# Reading a minibinder's interface with the spore protease YyaC

A tyrosine stands out from a short helix of the spore protease YyaC from Planococcus, offering its ring to both the first and third helices of a 65-residue minibinder. Nearby target loops mix nonpolar side chains with aspartates and meet the binder's tail. All structures and binding effects described here are predicted by computation, and none has been measured.

Target sequence: MKKLTRASLEQLMLQADKEIVFLCVGSDLAIVDSVGPLTGTLLEENNLPYRVYGTLKAPVHALNLETTLKEIHQGLGEHLLIVLDACIGQEEEIGQVFLKTGPLYPGKAIGNPLPPVGDFHLIAVVNCHNRDTYEHYLTDTRLFTIYDMAKRTSELILTAARSIQEKQFKTD

Starting binder: SAEERDRLRRAAEYMVARVRQYGADPEDARRVERALRDVRRSGSPEVLREVREVLNEAAKKYLII

Modelled complex:
Amino acid sequence: MKKLTRASLEQLMLQADKEIVFLCVGSDLAIVDSVGPLTGTLLEENNLPYRVYGTLKAPVHALNLETTLKEIHQGLGEHLLIVLDACIGQEEEIGQVFLKTGPLYPGKAIGNPLPPVGDFHLIAVVNCHNRDTYEHYLTDTRLFTIYDMAKRTSELILTAARSIQEKQFKTD
Amino acid sequence: SAEERDRLRRAAEYMVARVRQYGADPEDARRVERALRDVRRSGSPEVLREVREVLNEAAKKYLII
């Protein structure tokens, strides 16, 4: 997996010759699952010039994912869907976000796999433990870790978006 | 243990609040609320095991990790 950088994200977004849509999946049912909606909230609050689905106020979680995808696909023409989700990874990866080509396969870590989503995805490693009990999902991940990843990820996305707008302005 | 019971009680309290907010299936809400009452009344190993199972089954319906 390739670590997310402004340059890698900008390159991906520049290649898109269609509308870019961000889908930040997750909820605050557990702190470990909240990096997506927090990132989406930060993107909205900072006026990202692309569509954002999934915020703390309007989360996109397991129960409404399919309905939200139908809304995206039916309400927009051609688009590039970039999905952000949390995952369990290696201890040395905690706090890192990776960019990957192809769809996200949500729900695997919790044992409830859902249909594949998106054209590209961002994966935030929120924990490394295989304690798959709800009480540990709440206590073993600090809110600060989630906030720090969401803050850094949103800033990278916003900076890339501004850089692309500047480049498009100059080449027109 | 007392620490395990306290952790499960806090987890149940947190989940009850969230399933109510999300408009979850009323049966899911009732099961989680019952689990909260159970862990408040007893710390026996059997009760704690049953509460954990209820919380884990509910979590599988909502979490995307």

Each mutant is made from the running best and compared with it, beginning with the starting binder.

## The helices and the base of the tail

Binder Leu55, in the third helix, rests against target Tyr134. What happens when Leu55→Tyr offers that ring an aromatic partner? The replacement is computed to be unfavorable. The mutant has no reliably predicted position on the target, so its contacts cannot be read, but the larger, more polar side chain may fit poorly.

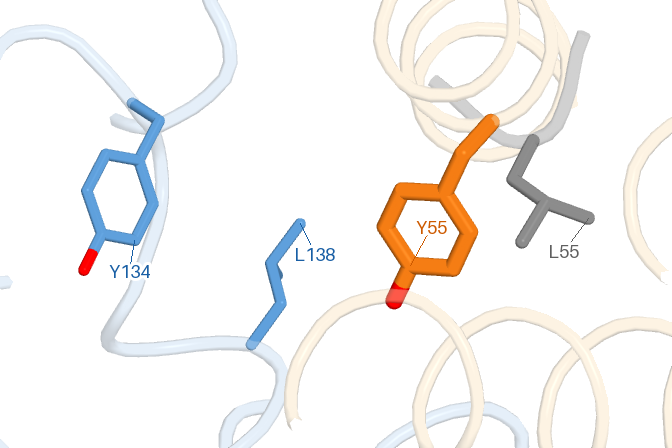
Leu55→Tyr, with the old side chain in gray, the new one in orange, and target Tyr134 and Leu138 in blue. The close-ups each come from a single predicted structure, whose polar contacts are dashed; the text counts only contacts that most of the models share.

Near the end of that helix, binder Tyr62 lies against target Leu29 and Leu63. How does Tyr62→Met fare? It is computed to be unfavorable, and the binder's placement becomes uncertain. Methionine suits leucines chemically, but a flexible chain may cover them less well than a broad, rigid ring.

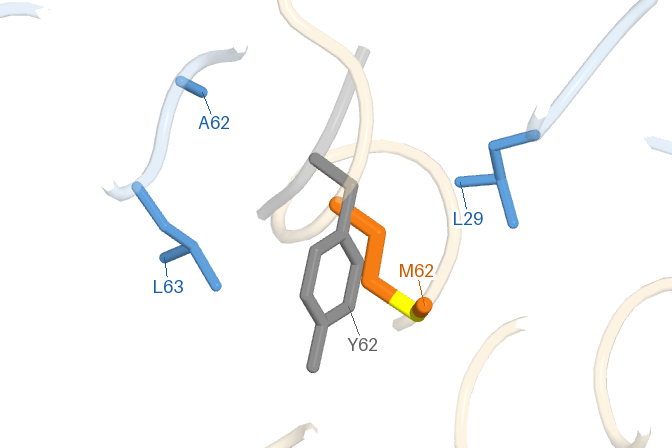
Tyr62→Met, laid onto the earlier design's pose, with target Leu29, Ala62 and Leu63.

In the first helix, binder Leu8 touches target Glu135, and binder Ala11 touches target Tyr134 and Glu135. What does Leu8→Lys + Ala11→Lys do beside that acid? The pair is computed to be unfavorable, with no dependable model of the complex. Crowding could outweigh any charge attraction, although neither lysine can be blamed separately.

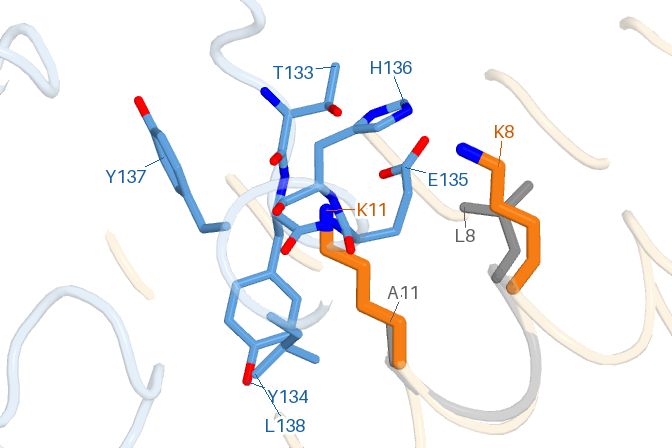
Leu8→Lys + Ala11→Lys, laid onto the earlier design's pose, with target residues Thr133 through Leu138.

Binder Ala59 sits against target Tyr134, while the backbone of binder Lys60 hydrogen-bonds to target Asn112. How does the third helix take Ala59→Thr + Lys60→Ile? The outcome is computed to be unfavorable, and no clear arrangement emerges. Both new side chains branch close to the backbone, which helices tend to disfavor, so either could contribute.

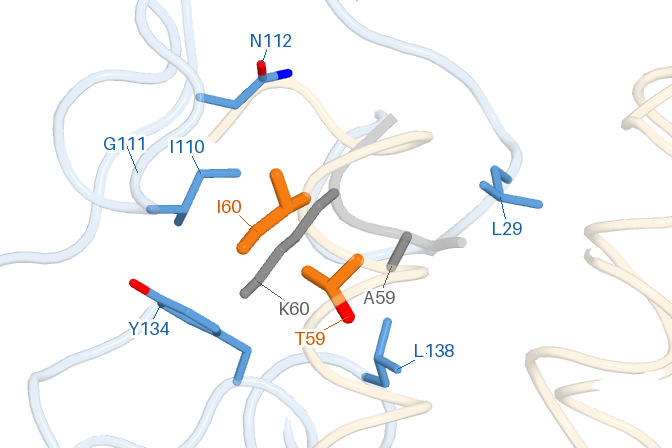
Ala59→Thr + Lys60→Ile, with target residues including Ile110, Asn112 and Tyr134.

Binder Arg52, in the third helix, forms a salt bridge with target Glu135. The binder's terminal Ile65 nestles among target Asp33, Ala86, Ala109 and Tyr137, with backbone hydrogen bonds to target Ala109 and Ile110. What follows from Arg52→Val + Ile65→Thr? This mutant is computed to be unfavorable and cannot be placed with confidence. The cause could be the lost charge, the more polar terminus, or both.

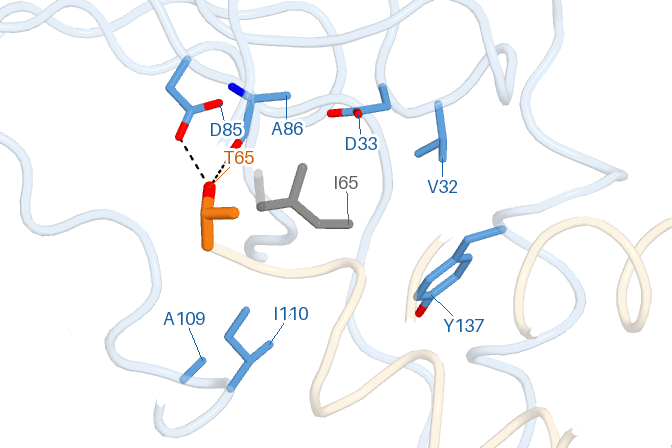
Ile65→Thr, with target residues including Asp33, Ala86, Ala109 and Tyr137.

What if Tyr62→Ala trims the binder ring that covers target Leu29 and Leu63 to a methyl group? The trimming is computed to be unfavorable and leaves the binding geometry unresolved. Together with the methionine result, this suggests that the ring's size and shape matter here.

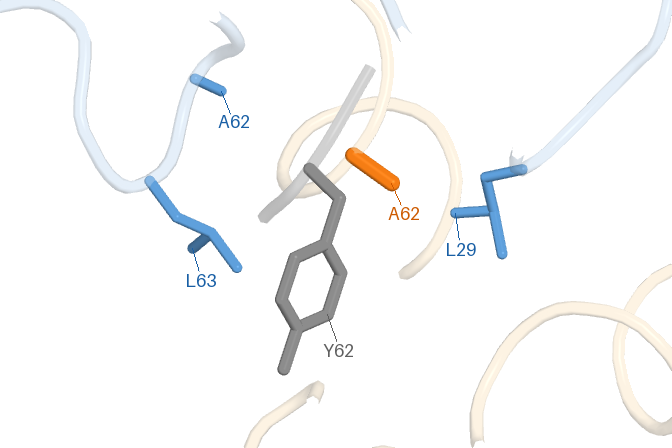
Tyr62→Ala, with target Leu29, Ala62 and Leu63.

## The tail and the middle of the first helix

How does Ile65→Ala fare by itself, at the binder terminus that meets target Asp33, Ala86, Ala109 and Tyr137? It is computed to be unfavorable, with no trustworthy placement. Alanine could still make the backbone hydrogen bonds, so the likely loss is nonpolar bulk, which threonine also reduces.

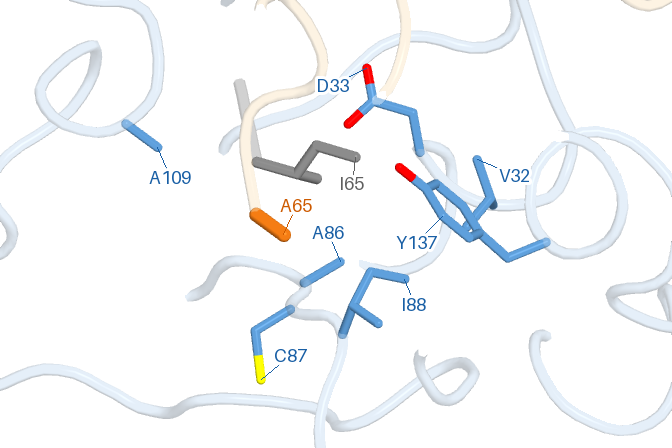
Ile65→Ala, with target residues including Val32, Ala86, Ile88 and Tyr137.

Next door, binder Ile64 touches target Val25, His61, Ala62 and Pro106, and its backbone hydrogen-bonds to target Asp33. What does Ile64→Trp bring? The change is computed to be unfavorable, and the model settles on no convincing complex. Tryptophan may be too large for this recess.

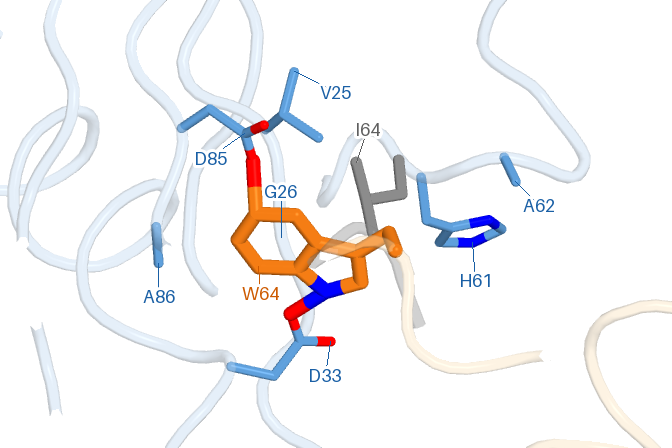
Ile64→Trp, with target residues including Val25, Asp33, His61 and Asp85.

The binder's own Leu63, also in the tail, contacts target Leu29, Ala30, Asp33 and Tyr137. Does Leu63→His suit these mixed surroundings? Histidine is computed to be unfavorable. Its contacts are uncertain, but a polar ring plausibly matches the nonpolar neighbors less well than leucine does.

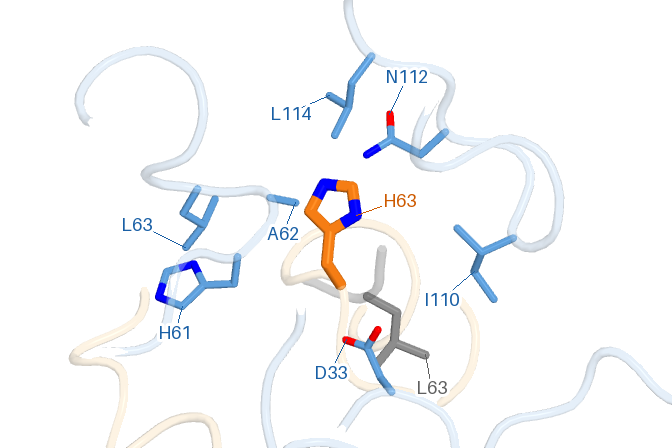
Binder Leu63→His, laid onto the earlier design's pose, with target residues including Asp33, His61 and Ile110.

In the first helix, binder Met15 leans on target Tyr134. What comes of Met15→Gln, which keeps a similar length? This replacement is computed to be unfavorable, without a reliable bound arrangement. An amide is probably costlier to bury than methionine's nonpolar tip. The starting binder remains the running best.

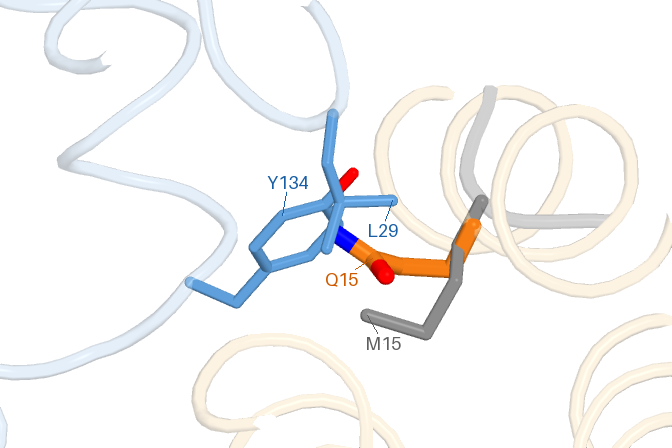
Met15→Gln, laid onto the earlier design's pose, with target Leu29 and Tyr134.

Binder Arg18, a turn farther along, touches target Leu29 and holds target Asp28 through a salt bridge and a hydrogen bond to its backbone. Binder Ile64 occupies the recess by target Val25 and His61. What is the effect of Arg18→Val + Ile64→Ser? The pair is computed to be favorable, and both replacements pass into the running best.

Binder Val18 keeps only the contact with target Leu29. Binder Ser64 retains the backbone hydrogen bond to target Asp33 and adds side-chain hydrogen bonds to target Asp33 and Asp85. Elsewhere, binder Arg7 and Arg10 reach target Thr139, while some contacts lapse, including that of binder Tyr62 with target Leu29. A small hydroxyl plausibly suits the acidic recess, but neither replacement is tested alone, so the credit cannot be divided.

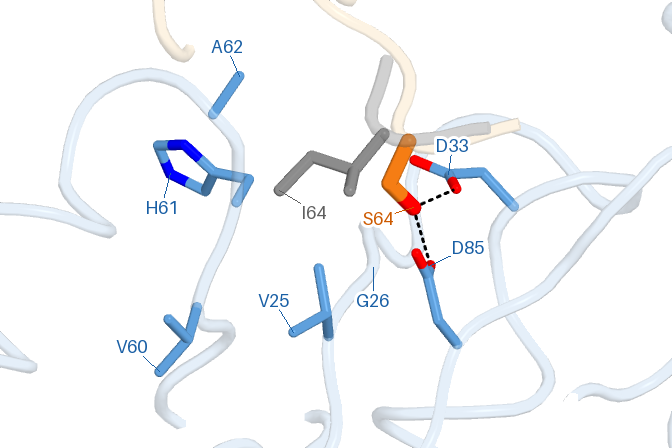
Ile64→Ser, with target residues including Val25, Asp33, His61 and Asp85.

## The helical faces and the loop after the first helix

Binder Ala59 meets target Tyr134 with just a methyl group. How does Ala59→Trp compare? It is computed to be unfavorable. The new ring spreads across target Val32, Ile110, Tyr134, Tyr137 and Leu138, yet hydrogen bonds vanish between binder Asn56 and the target Tyr134 backbone, and between binder Ser64 and target Asp85. Although others form, the bulk may shift its neighbors out of better positions. More contact need not mean a better fit.

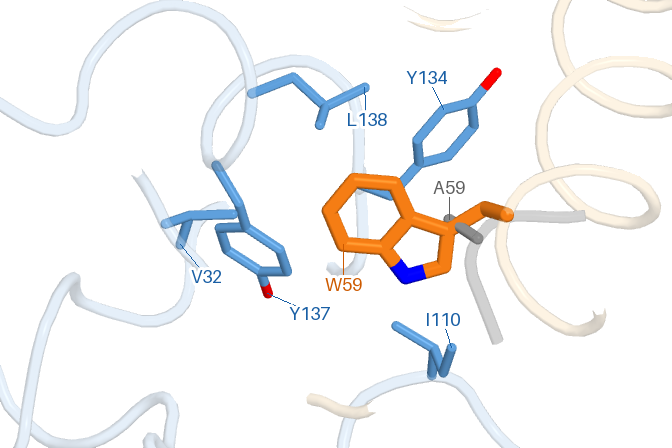
Ala59→Trp, with target Val32, Ile110, Tyr134, Tyr137 and Leu138.

Binder Val18 now touches target Leu29. What does the extra carbon of Val18→Leu do? The mutant is computed to be unfavorable, so valine stays. Leucine touches the same target residue, and the contacts do not explain the difference.

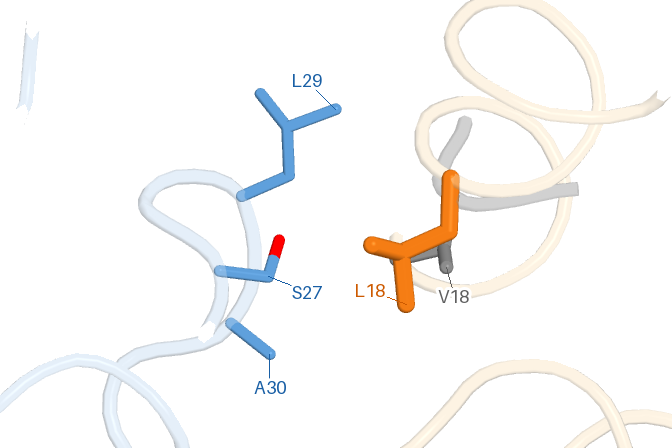
Val18→Leu, with target Ser27, Leu29 and Ala30.

Binder Gly23, in the loop after the first helix, has no lasting contact with the target. Does Gly23→Met matter? It does, and is computed to be unfavorable. Methionine finds no steady partner either, but the first helix's contacts shift: binder Arg7, for example, leaves target Thr139 and forms a salt bridge with target Glu135. Glycine may permit a turn that helps position this helix.

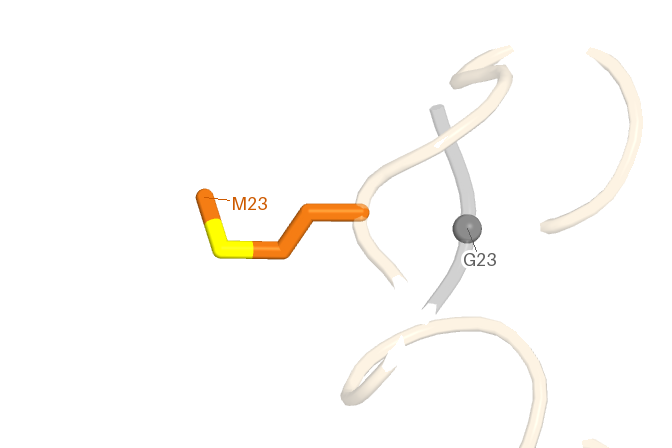
Gly23→Met, with the old binder laid onto the new pose and no target residue close enough to draw.

In the running best, binder Ala11 lies against target Glu135. What happens with the larger, nonpolar side chain of Ala11→Leu? The effect is computed to be strongly unfavorable, and the binder can no longer be placed reliably. Since the mutant carrying lysine here also fares worse, limited room is the likely explanation.

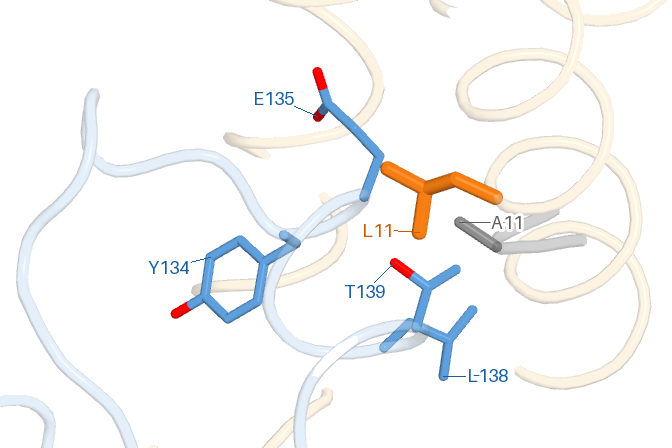
Ala11→Leu, with target Tyr134, Glu135, Leu138 and Thr139.

One turn along, binder Tyr14 now contacts only target Leu138. How does Tyr14→Ile turn out? It is computed to be strongly favorable and joins the running best. Isoleucine keeps target Leu138 and adds target Ala30. Binder Tyr22, Leu63 and Ile65 also gain contacts, with target Ser27, Ala30 and Asp33 respectively. A compact nonpolar side chain may let both helix and tail settle more snugly against this target loop.

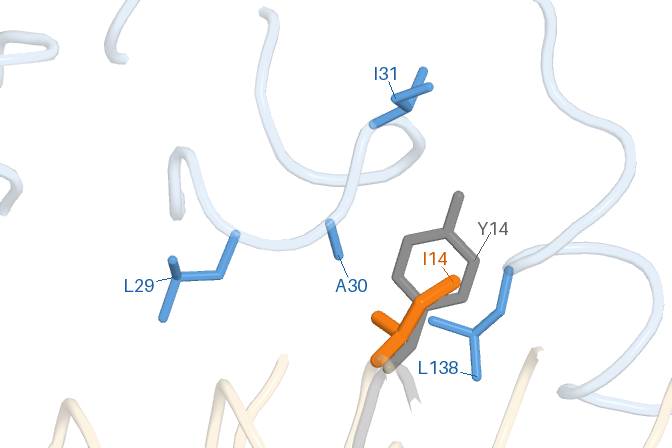
Tyr14→Ile, with target Leu29, Ala30, Ile31 and Leu138.

Binder Ala17, late in the first helix, only grazes target Leu29. What does Ala17→Pro change? It is computed to be roughly neutral and is not carried forward. Proline grazes the same residue, while some contacts fade elsewhere, including that of binder Leu63 with target Ala30. Proline usually disturbs helices, and the contacts do not show why it is tolerated here.

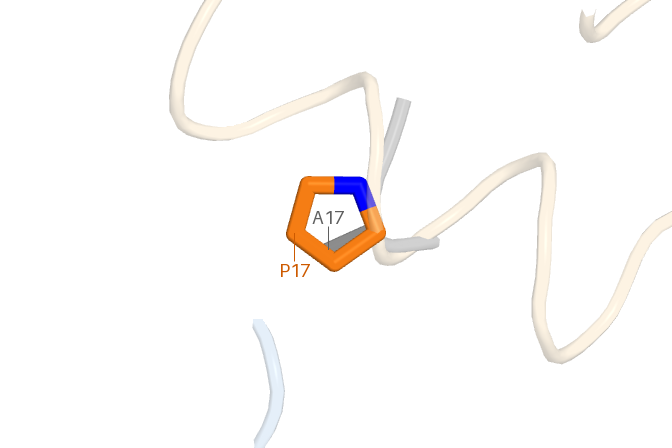
Ala17→Pro, with no target residue close enough to draw.

In the adjoining loop, binder Tyr22 hydrogen-bonds to target Ser27 and lies against target Ser27, Leu29, His61 and Leu63. Where does Tyr22→Pro lead? The mutant is computed to be favorable and becomes the running best. Proline merely brushes target Leu63, but binder Gln21 now rests on that residue, and binder Asn56 gains a hydrogen bond to the backbone of target Asp132. Some other contacts are lost, including that of binder Ile65 with target Asp33. Proline may steady the loop in a useful shape, though the contacts alone do not account for the gain.

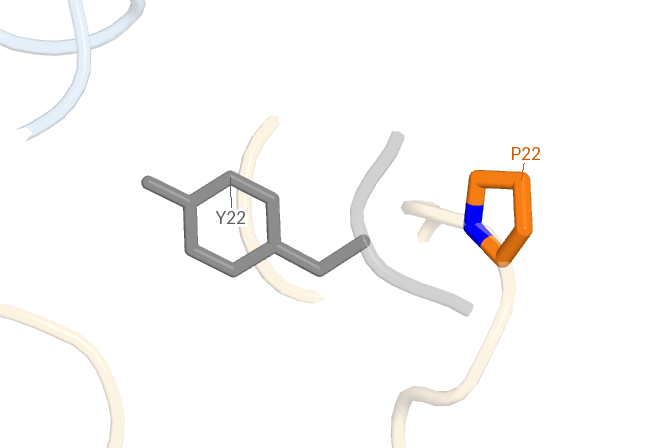
Tyr22→Pro, with the old binder laid onto the new pose and no target residue close enough to draw.

## The whole interface

The best design overall carries Tyr14→Ile + Arg18→Val + Tyr22→Pro + Ile64→Ser. Against the start, this combination is computed to be strongly favorable, and its interface is predicted with confidence.

Final binder: SAEERDRLRRAAEIMVAVVRQPGADPEDARRVERALRDVRRSGSPEVLREVREVLNEAAKKYLSI

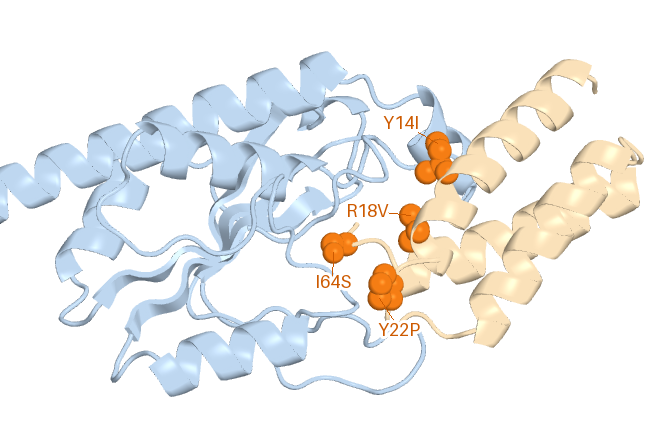
The whole final complex, with the target in pale blue, the binder in pale orange, and side chains that differ from the start as orange spheres.

The predictions favor a compact, nonpolar face on the binder's first helix. Binder Ala11, Ile14 and Met15 gather around target Leu138, with isoleucine at position 14 giving the clearest single gain. Valine is preferred to leucine at binder position 18, and the following loop does better with Pro22 and Gly23, perhaps for their backbone shapes.

On the third helix, the predictions favor a small binder Ala59 against target Tyr134 and an aromatic binder Tyr62 against target Leu63. Polar contacts border this patch: binder Arg7 pairs with target Asp140, binder Arg52 pairs with target Glu135, and binder Asn56 bonds to the target backbone, although no mutant isolates their worth.

In the binder's tail, the predictions favor nonpolar Leu63 and Ile65, the latter lodged among target Val32, Ala86, Ile88, Tyr134 and Tyr137. Between them, a small serine fits at position 64, though it arrives together with Val18 and shows only its backbone hydrogen bond to target Asp33 in the final model. The computed results argue against added bulk at binder positions 11, 55, 59 and 64, polar replacements at 15 and 63, and trimming the side chains at 62 and 65.